Designing a minibinder against a response regulator receiver domain

The surface covered by the binder is a patch of helices and neighboring loops on a response regulator receiver domain-containing protein. It mixes aliphatic and aromatic side chains with polar and acidic ones. The binder is a helical miniprotein of 75 residues.

Target sequence: MYKKVLVIDDDEELLWLFETILNQEQIQTVTYHSGIPLADIIATAPDLVLLDVNIIGYKKSGVDICTEIKANKHLLHTPVLLVSGESDLNALAQRCGADDFIAKPFNIDYLMDKVKKLLT

Starting binder sequence: SREERRRRIRREQRGEYRELRREYREEAEVLLEEFGGSEDPEIQDLLQRLLMALTEEDFGDFQEIQRELERRERQ

Computed backbone of the complex, before any changes:
């Protein structure tokens, strides 16, 4: 059974990149170019969530979504990797309980190392 | 279709940096379709470096890799 990664980012070019590099590693990818309700995240049943902090046009930030994920008994053990161009990303990750973070722009090998560790 | 891909590429516009990233992504898509099935390890290495250049937004490096892929096609 393939691992499943949910990616939430309003940058469609980055969604394409995530899907391309993850599929090369036989990781199933589900992408959204906007935030989605927590119920939809539960229904997706991802093994990992890649989550942008600033989601243009959505009512909640990735920090808010991560906080909700970690407060939900069905999702609290699902790892969350924050991917953002925001400053002080470490502090944001600590605030919402994210498992790790990576700054944009990122190195593909560095991203894949983090993804593989979190999927283990 | 090839023509649909060509139309996307021809919509290339000068302007903001985001539009430039879109254009390079569309070029990368074409190159991956053309070369991605190659069993040549050097071609596969070039494709991975192409994706890395795109991810790091190093468009000068992207163009050099693209030219190398095109040079190898002509041989």
């Amino acid at each position: 059974m393939y691992k499943k990664v949910l990616v939430i980012d309003d940058d469609e070019e980055l969604l394409w990149l995530f899907e391309t590099i993850l599929n090369q590693e036989q990781i199933q990818t589900v992408t959204y170019h906007s935030g989605i309700p927590l119920a939809d995240i539960i229904a997706t049943a991802p093994d990992l969530v890649l989550l942008d902090v600033n989601i243009i046009g959505y009512k909640k930030s990735g920090v808010d979504i991560c906080t909700e994920i970690k407060a939900n008994k069905h999702l609290l053990h699902t790892p969350v990797l924050l991917v953002s161009g925001e400053s002080d990303l470490n502090a944001l990750a600590q605030r919402c309980g994210a498992d790790d973070f990576i700054a944009k722009p990122f190195n593909i090998d560095y991203l894949m190392d983090k993804v593989k560790k979190l999927l283990t | 279709s090839r023509e649909e891909r060509r139309r996307r590429i021809r919509r290339e516009q000068r302007g903001e940096y985001r539009e430039l990233r879109r254009e390079y992504r569309e070029e990368a898509e074409v190159l991956l379709e053309e070369f991605g099935g190659s069993e040549d390890p050097e071609i596969q290495d070039l494709l991975q470096r192409l994706l890395m250049a795109l991810t790091e937004e190093d468009f000068g490096d992207f163009q050099e890799i693209q030219r190398e892929l095109e040079r190898r096609e002509r041989q």

On the target, the helical part of the site comprises Glu13, Leu14, Trp16, Leu17, Thr20, Ile21, Gln24, Ile108 and Asp109, while loops supply Asp11, Pro105, Phe106 and Asn107. Every structure and every statement about binding here comes from computation rather than experiment. Each variant is made from the parent, meaning the best design so far, and is compared with it.

1. E56G, in helix 2 of the binder, is predicted to be strongly advantageous. The starting design cannot be placed reliably on the target, whereas this variant takes up a defined position, with Gly56 just grazing target Pro105. Removing a charged side chain beside the proline may ease the approach of the helix in this sequence, but so slight a contact does not explain so large a gain. The variant becomes the parent.

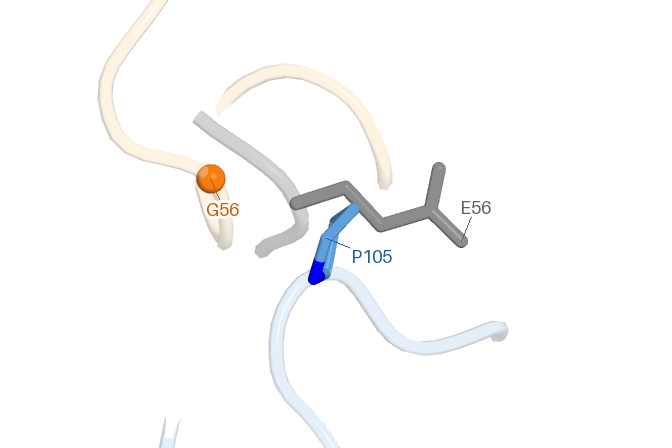
E56G beside target Pro105, with the old binder laid onto the new pose, the old side chain in gray, the new residue in orange and the target in blue. Dashes in these pictures mark polar contacts in a single prediction; the description keeps to bonds found in a majority of the models.

2. R25Q, in helix 1, has a large negative predicted effect. In the parent, Arg25 lies against target Glu13 and Trp16 and forms a salt bridge with the glutamate. Arginine suits this pair because its long chain can rest on an aromatic ring while its charged tip meets a carboxylate. With the shorter, neutral glutamine, the model finds no reliable binding mode, and Arg25 stays.

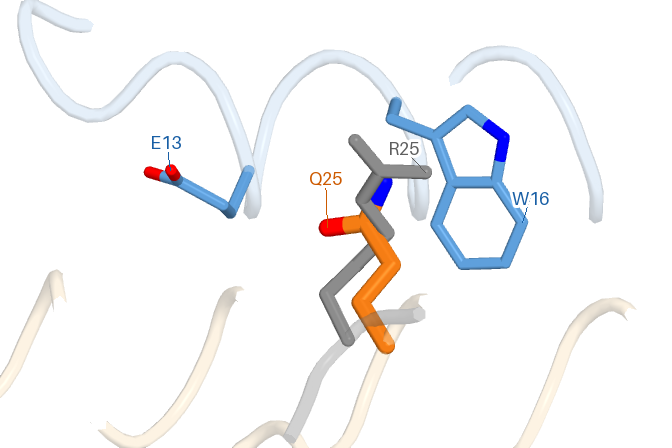
R25Q with target Glu13 and Trp16.

3. With L32T, further along helix 1, predicted affinity is much lower. Leu32 only brushes target Thr20 and Gln24, and threonine makes no lasting contact at all. Elsewhere, binder Arg18 gains salt bridges to target Asp10 and Asp11, but binder Gln48 loses its hydrogen bond to the backbone of target Ile108, and binder Thr55 leaves target Leu14. This suggests that a peripheral mutation can shift the whole binder, and that new salt bridges need not repay the cost. Leu32 is kept.

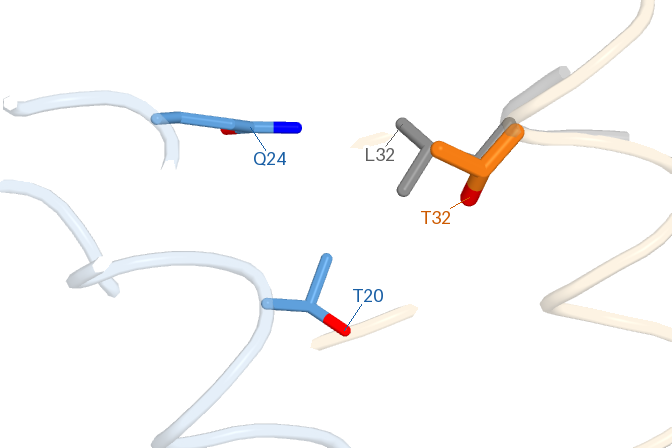
L32T with target Thr20 and Gln24.

4. The R25N variant is predicted to bind far worse. Asparagine is neutral and even shorter than glutamine, so it probably replaces neither the salt bridge to target Glu13 nor the contact with target Trp16. Again the binder has no dependable placement, and the parent is unchanged.

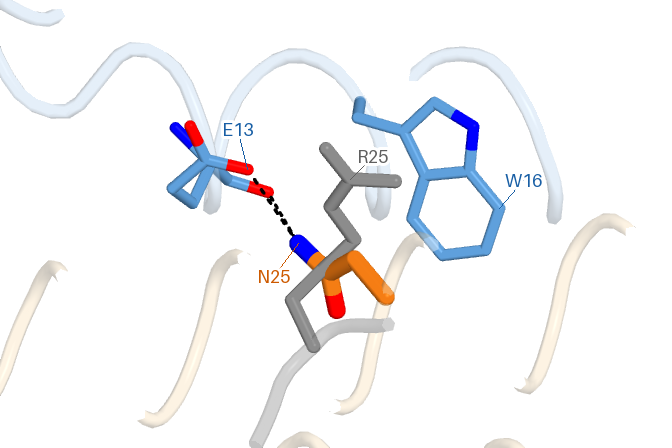
R25N with target Glu13 and Trp16.

5. M52Q, in helix 2, is computed to be favorable. Met52 rests against target Phe106 and Asn107. Glutamine lies against Asn107 and Ile108 and also hydrogen bonds to the target backbone at Phe106 and Ile108. An amide has about the reach of methionine and can satisfy exposed main-chain groups, which is the likely benefit. Binder Gln48 gives up its contacts with target Ile108 and Asp109, while binder Leu51 settles onto target Trp16 and Thr20, and binder Thr55 onto target Leu17. The parent is now E56G+M52Q.

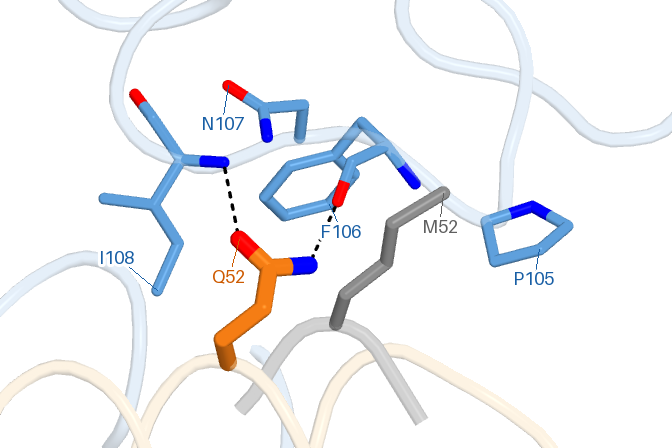
M52Q with target Pro105, Phe106, Asn107 and Ile108.

6. R21E, a charge reversal in helix 1, is predicted to be severely damaging. Arg21 forms a salt bridge with target Asp11 and leans on target Glu13. Glutamate would bring a negative charge next to both acids, and the resulting repulsion is a plausible reason why no convincing complex forms in the model. Arg21 is retained.

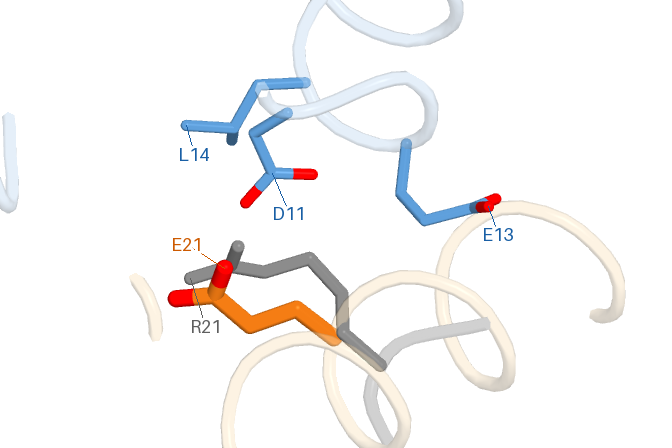
R21E, laid onto the parent's pose, with target Asp11, Glu13 and Leu14.

7. For Q52V, the predicted effect is strongly negative. Valine still touches target Ile108, but its side chain cannot make the hydrogen bonds that glutamine makes to the Phe106 and Ile108 backbone. Binder Leu51 also loses target Thr20, and a restored hydrogen bond from binder Gln48 to target Asp109 apparently does not compensate. Gln52 remains.

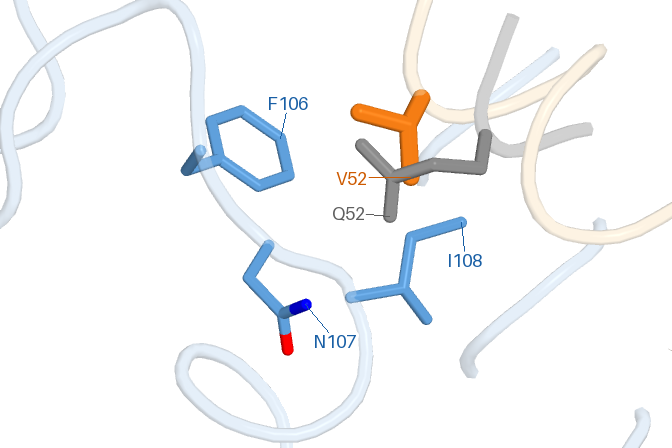
Q52V with target Phe106, Asn107 and Ile108.

8. L54P, in helix 2, is computed to be highly unfavorable. Leu54 makes only glancing contact with target Leu14, Trp16 and Leu17, yet the proline variant has no well-defined position on the target. The cause is probably structural: proline lacks the backbone NH that a helix needs, and could distort the segment carrying binder Leu51, Gln52 and Thr55. The mutation is dropped.

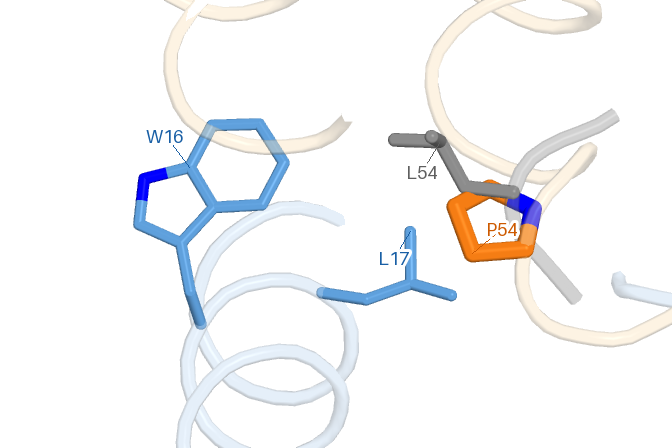
L54P, laid onto the parent's pose, with target Trp16 and Leu17.

9. The T55I variant, also altered in helix 2, is predicted to bind better. Thr55 sits among target Leu17, Phe106 and Ile108 and hydrogen bonds to the Phe106 backbone. Isoleucine gives up that bond, keeps those neighbors and reaches target Pro105 as well. In such nonpolar surroundings, added hydrocarbon seems to be worth more than the hydroxyl. Binder Glu29 and Gln48 gain hydrogen bonds to target Trp16 and Asp109, respectively, and binder Leu54 closes onto target Leu17, although binder Leu51 loses target Thr20. The parent becomes E56G+M52Q+T55I.

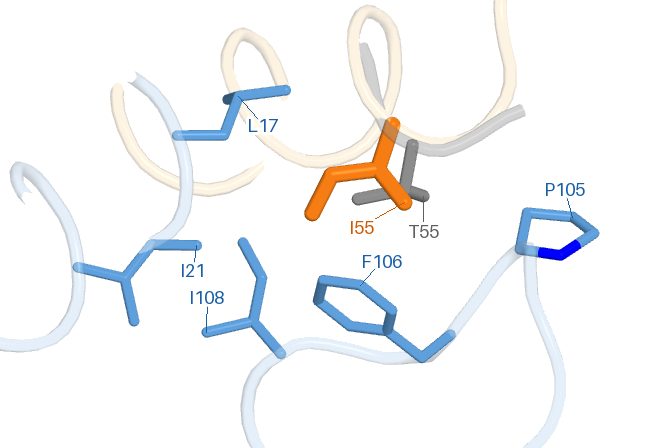
T55I with target Leu17, Ile21, Pro105, Phe106 and Ile108.

10. L54Y gives a much lower predicted affinity. Leu54 now rests on target Leu17, whereas tyrosine lies against target Trp16 instead. The larger, rigid ring may not fit the space that leucine fills, and its new contact seems a poor substitute. Leu54 stays.

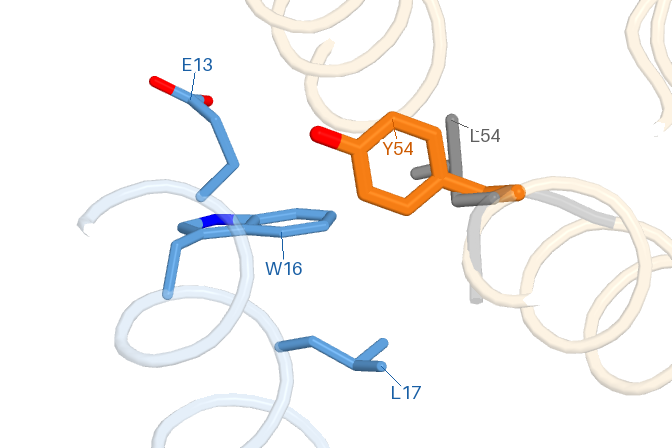
L54Y with target Glu13, Trp16 and Leu17.

11. Q52I is predicted to be very damaging, and the binder can no longer be positioned with any certainty. Like valine, isoleucine is branched near the main chain and has no polar group to offer the backbone of target Phe106 and Ile108. Together with the comparison to methionine, this points to the amide as the feature that matters. Gln52 is kept.

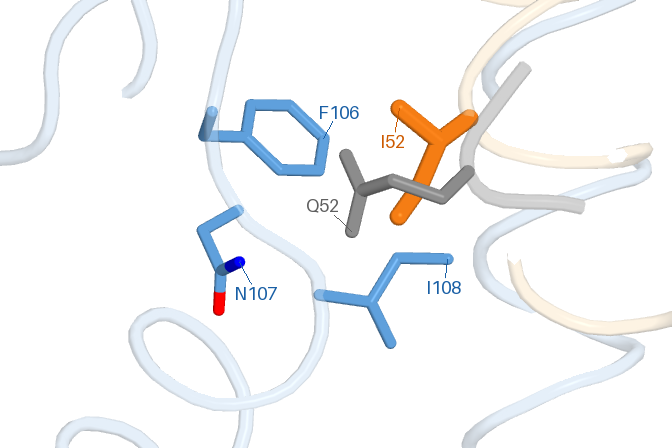
Q52I with target Phe106, Asn107 and Ile108.

12. R22H, in helix 1, is predicted to be tolerated, with no clear change either way. Arg22 touches target Glu13, and histidine keeps that contact while adding a hydrogen bond to it. The new bond may do little more than replace interactions with water. The parent keeps Arg22.

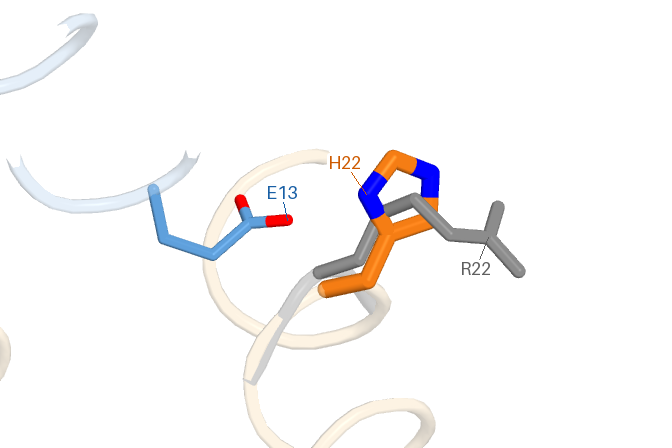
R22H with target Glu13.

13. G56E, which restores the starting residue, has a positive predicted effect. Glutamate, like glycine, only skims target Pro105, but binder Gln48 now rests on target Ile108 and binder Leu51 regains target Thr20. Glutamate favors a helix more than glycine does and may steady helix 2, though the local contacts do not explain the reversal from variant 1. The parent has since acquired Gln52 and Ile55, so the preference at this position evidently depends on the surrounding sequence. The new parent is M52Q+T55I.

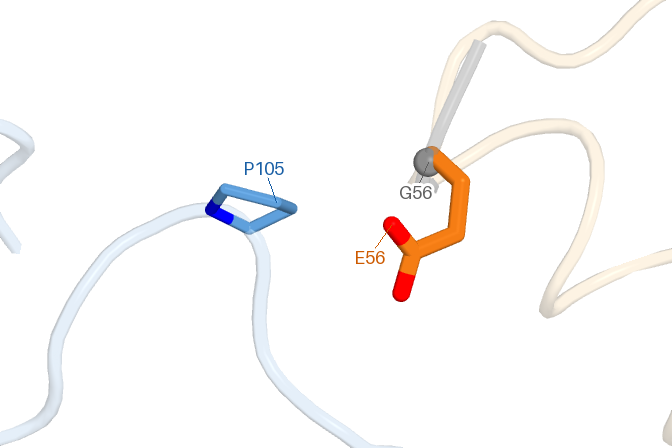
G56E with target Pro105.

14. R25L is computed to be unfavorable. Leucine preserves the packing against target Glu13 and Trp16 but loses the salt bridge, and binder Arg21 pairs with Glu13 instead. The penalty is smaller than with glutamine or asparagine, which suggests that both the nonpolar chain and the charge of arginine contribute, although those variants had a different parent. Arg25 is retained.

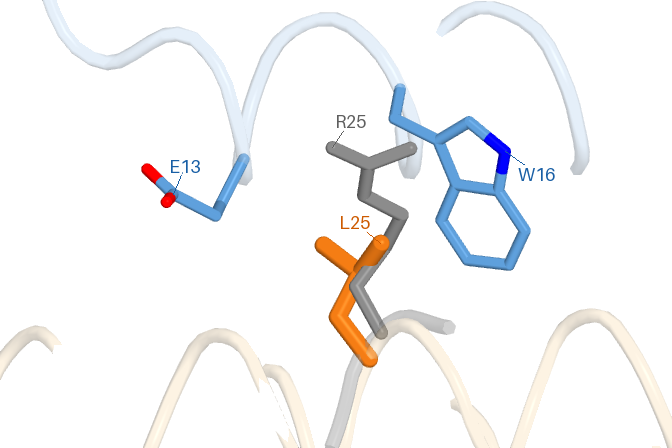
R25L with target Glu13 and Trp16.

15. With L51F, in helix 2, predicted affinity is essentially unchanged. Both side chains lie against target Trp16, Leu17 and Thr20, so this part of the site appears to accept either an aliphatic or an aromatic group. Binder Ile55 loses its contact with target Leu17, which may offset any benefit of the larger ring. Leu51 stays.

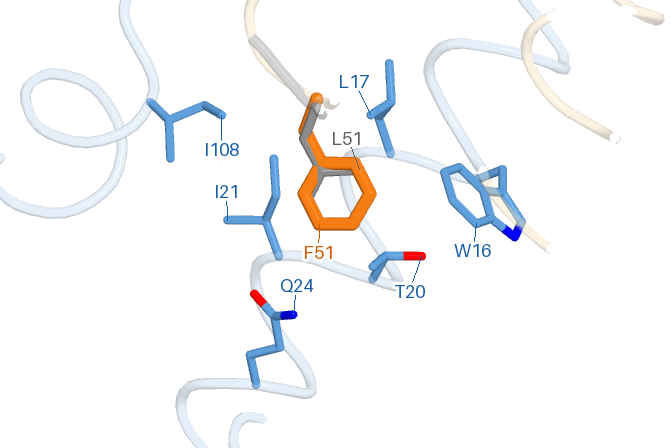
L51F with target Trp16, Leu17, Thr20 and nearby residues.

16. The E29I variant, altered in helix 1, is predicted to bind about as well as the parent. Glu29 both touches target Trp16 and hydrogen bonds to it, while isoleucine offers only packing. Nonpolar contact with the indole ring may make up for the missing bond. The mutation is not carried forward.

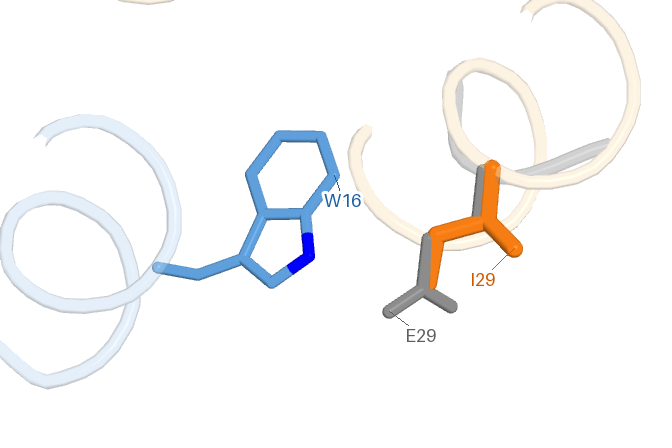
E29I with target Trp16.

The best design overall is variant 13, which differs from the start by M52Q+T55I. It is predicted to bind far better than the starting design, and its interface is modelled with confidence.

Final binder sequence: SREERRRRIRREQRGEYRELRREYREEAEVLLEEFGGSEDPEIQDLLQRLLQALIEEDFGDFQEIQRELERRERQ

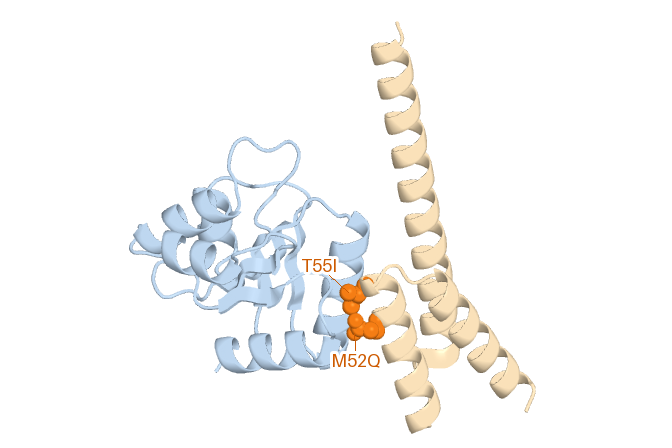
The final complex, with the target in pale blue, the binder in pale orange and the side chains of M52Q+T55I as orange spheres.

For this target, the predictions favor a binder that covers the nonpolar patch with one helix and meets the acidic edge with another. On helix 2, they favor isoleucine at position 55 against target Leu17, Pro105, Phe106 and Ile108, leucine at 54 against Leu17, and leucine or phenylalanine at 51 over Trp16, Leu17 and Thr20. Position 52 is best served by glutamine, whose amide bonds to the target backbone at Phe106 and Ile108, with binder Gln48 reaching target Asp109 nearby. On helix 1, they favor arginines at 21 and 25, facing target Asp11 and Glu13, and leucine at 32, which in the final design joins binder Arg25 and Glu29 around target Trp16.

The binder tolerates histidine at 22 and isoleucine at 29, and glutamate is preferred to glycine at 56 once Gln52 and Ile55 are present. The predictions argue against an acid at 21, neutral replacements at 25, threonine at 32, branched nonpolar residues at 52, and proline or tyrosine at 54.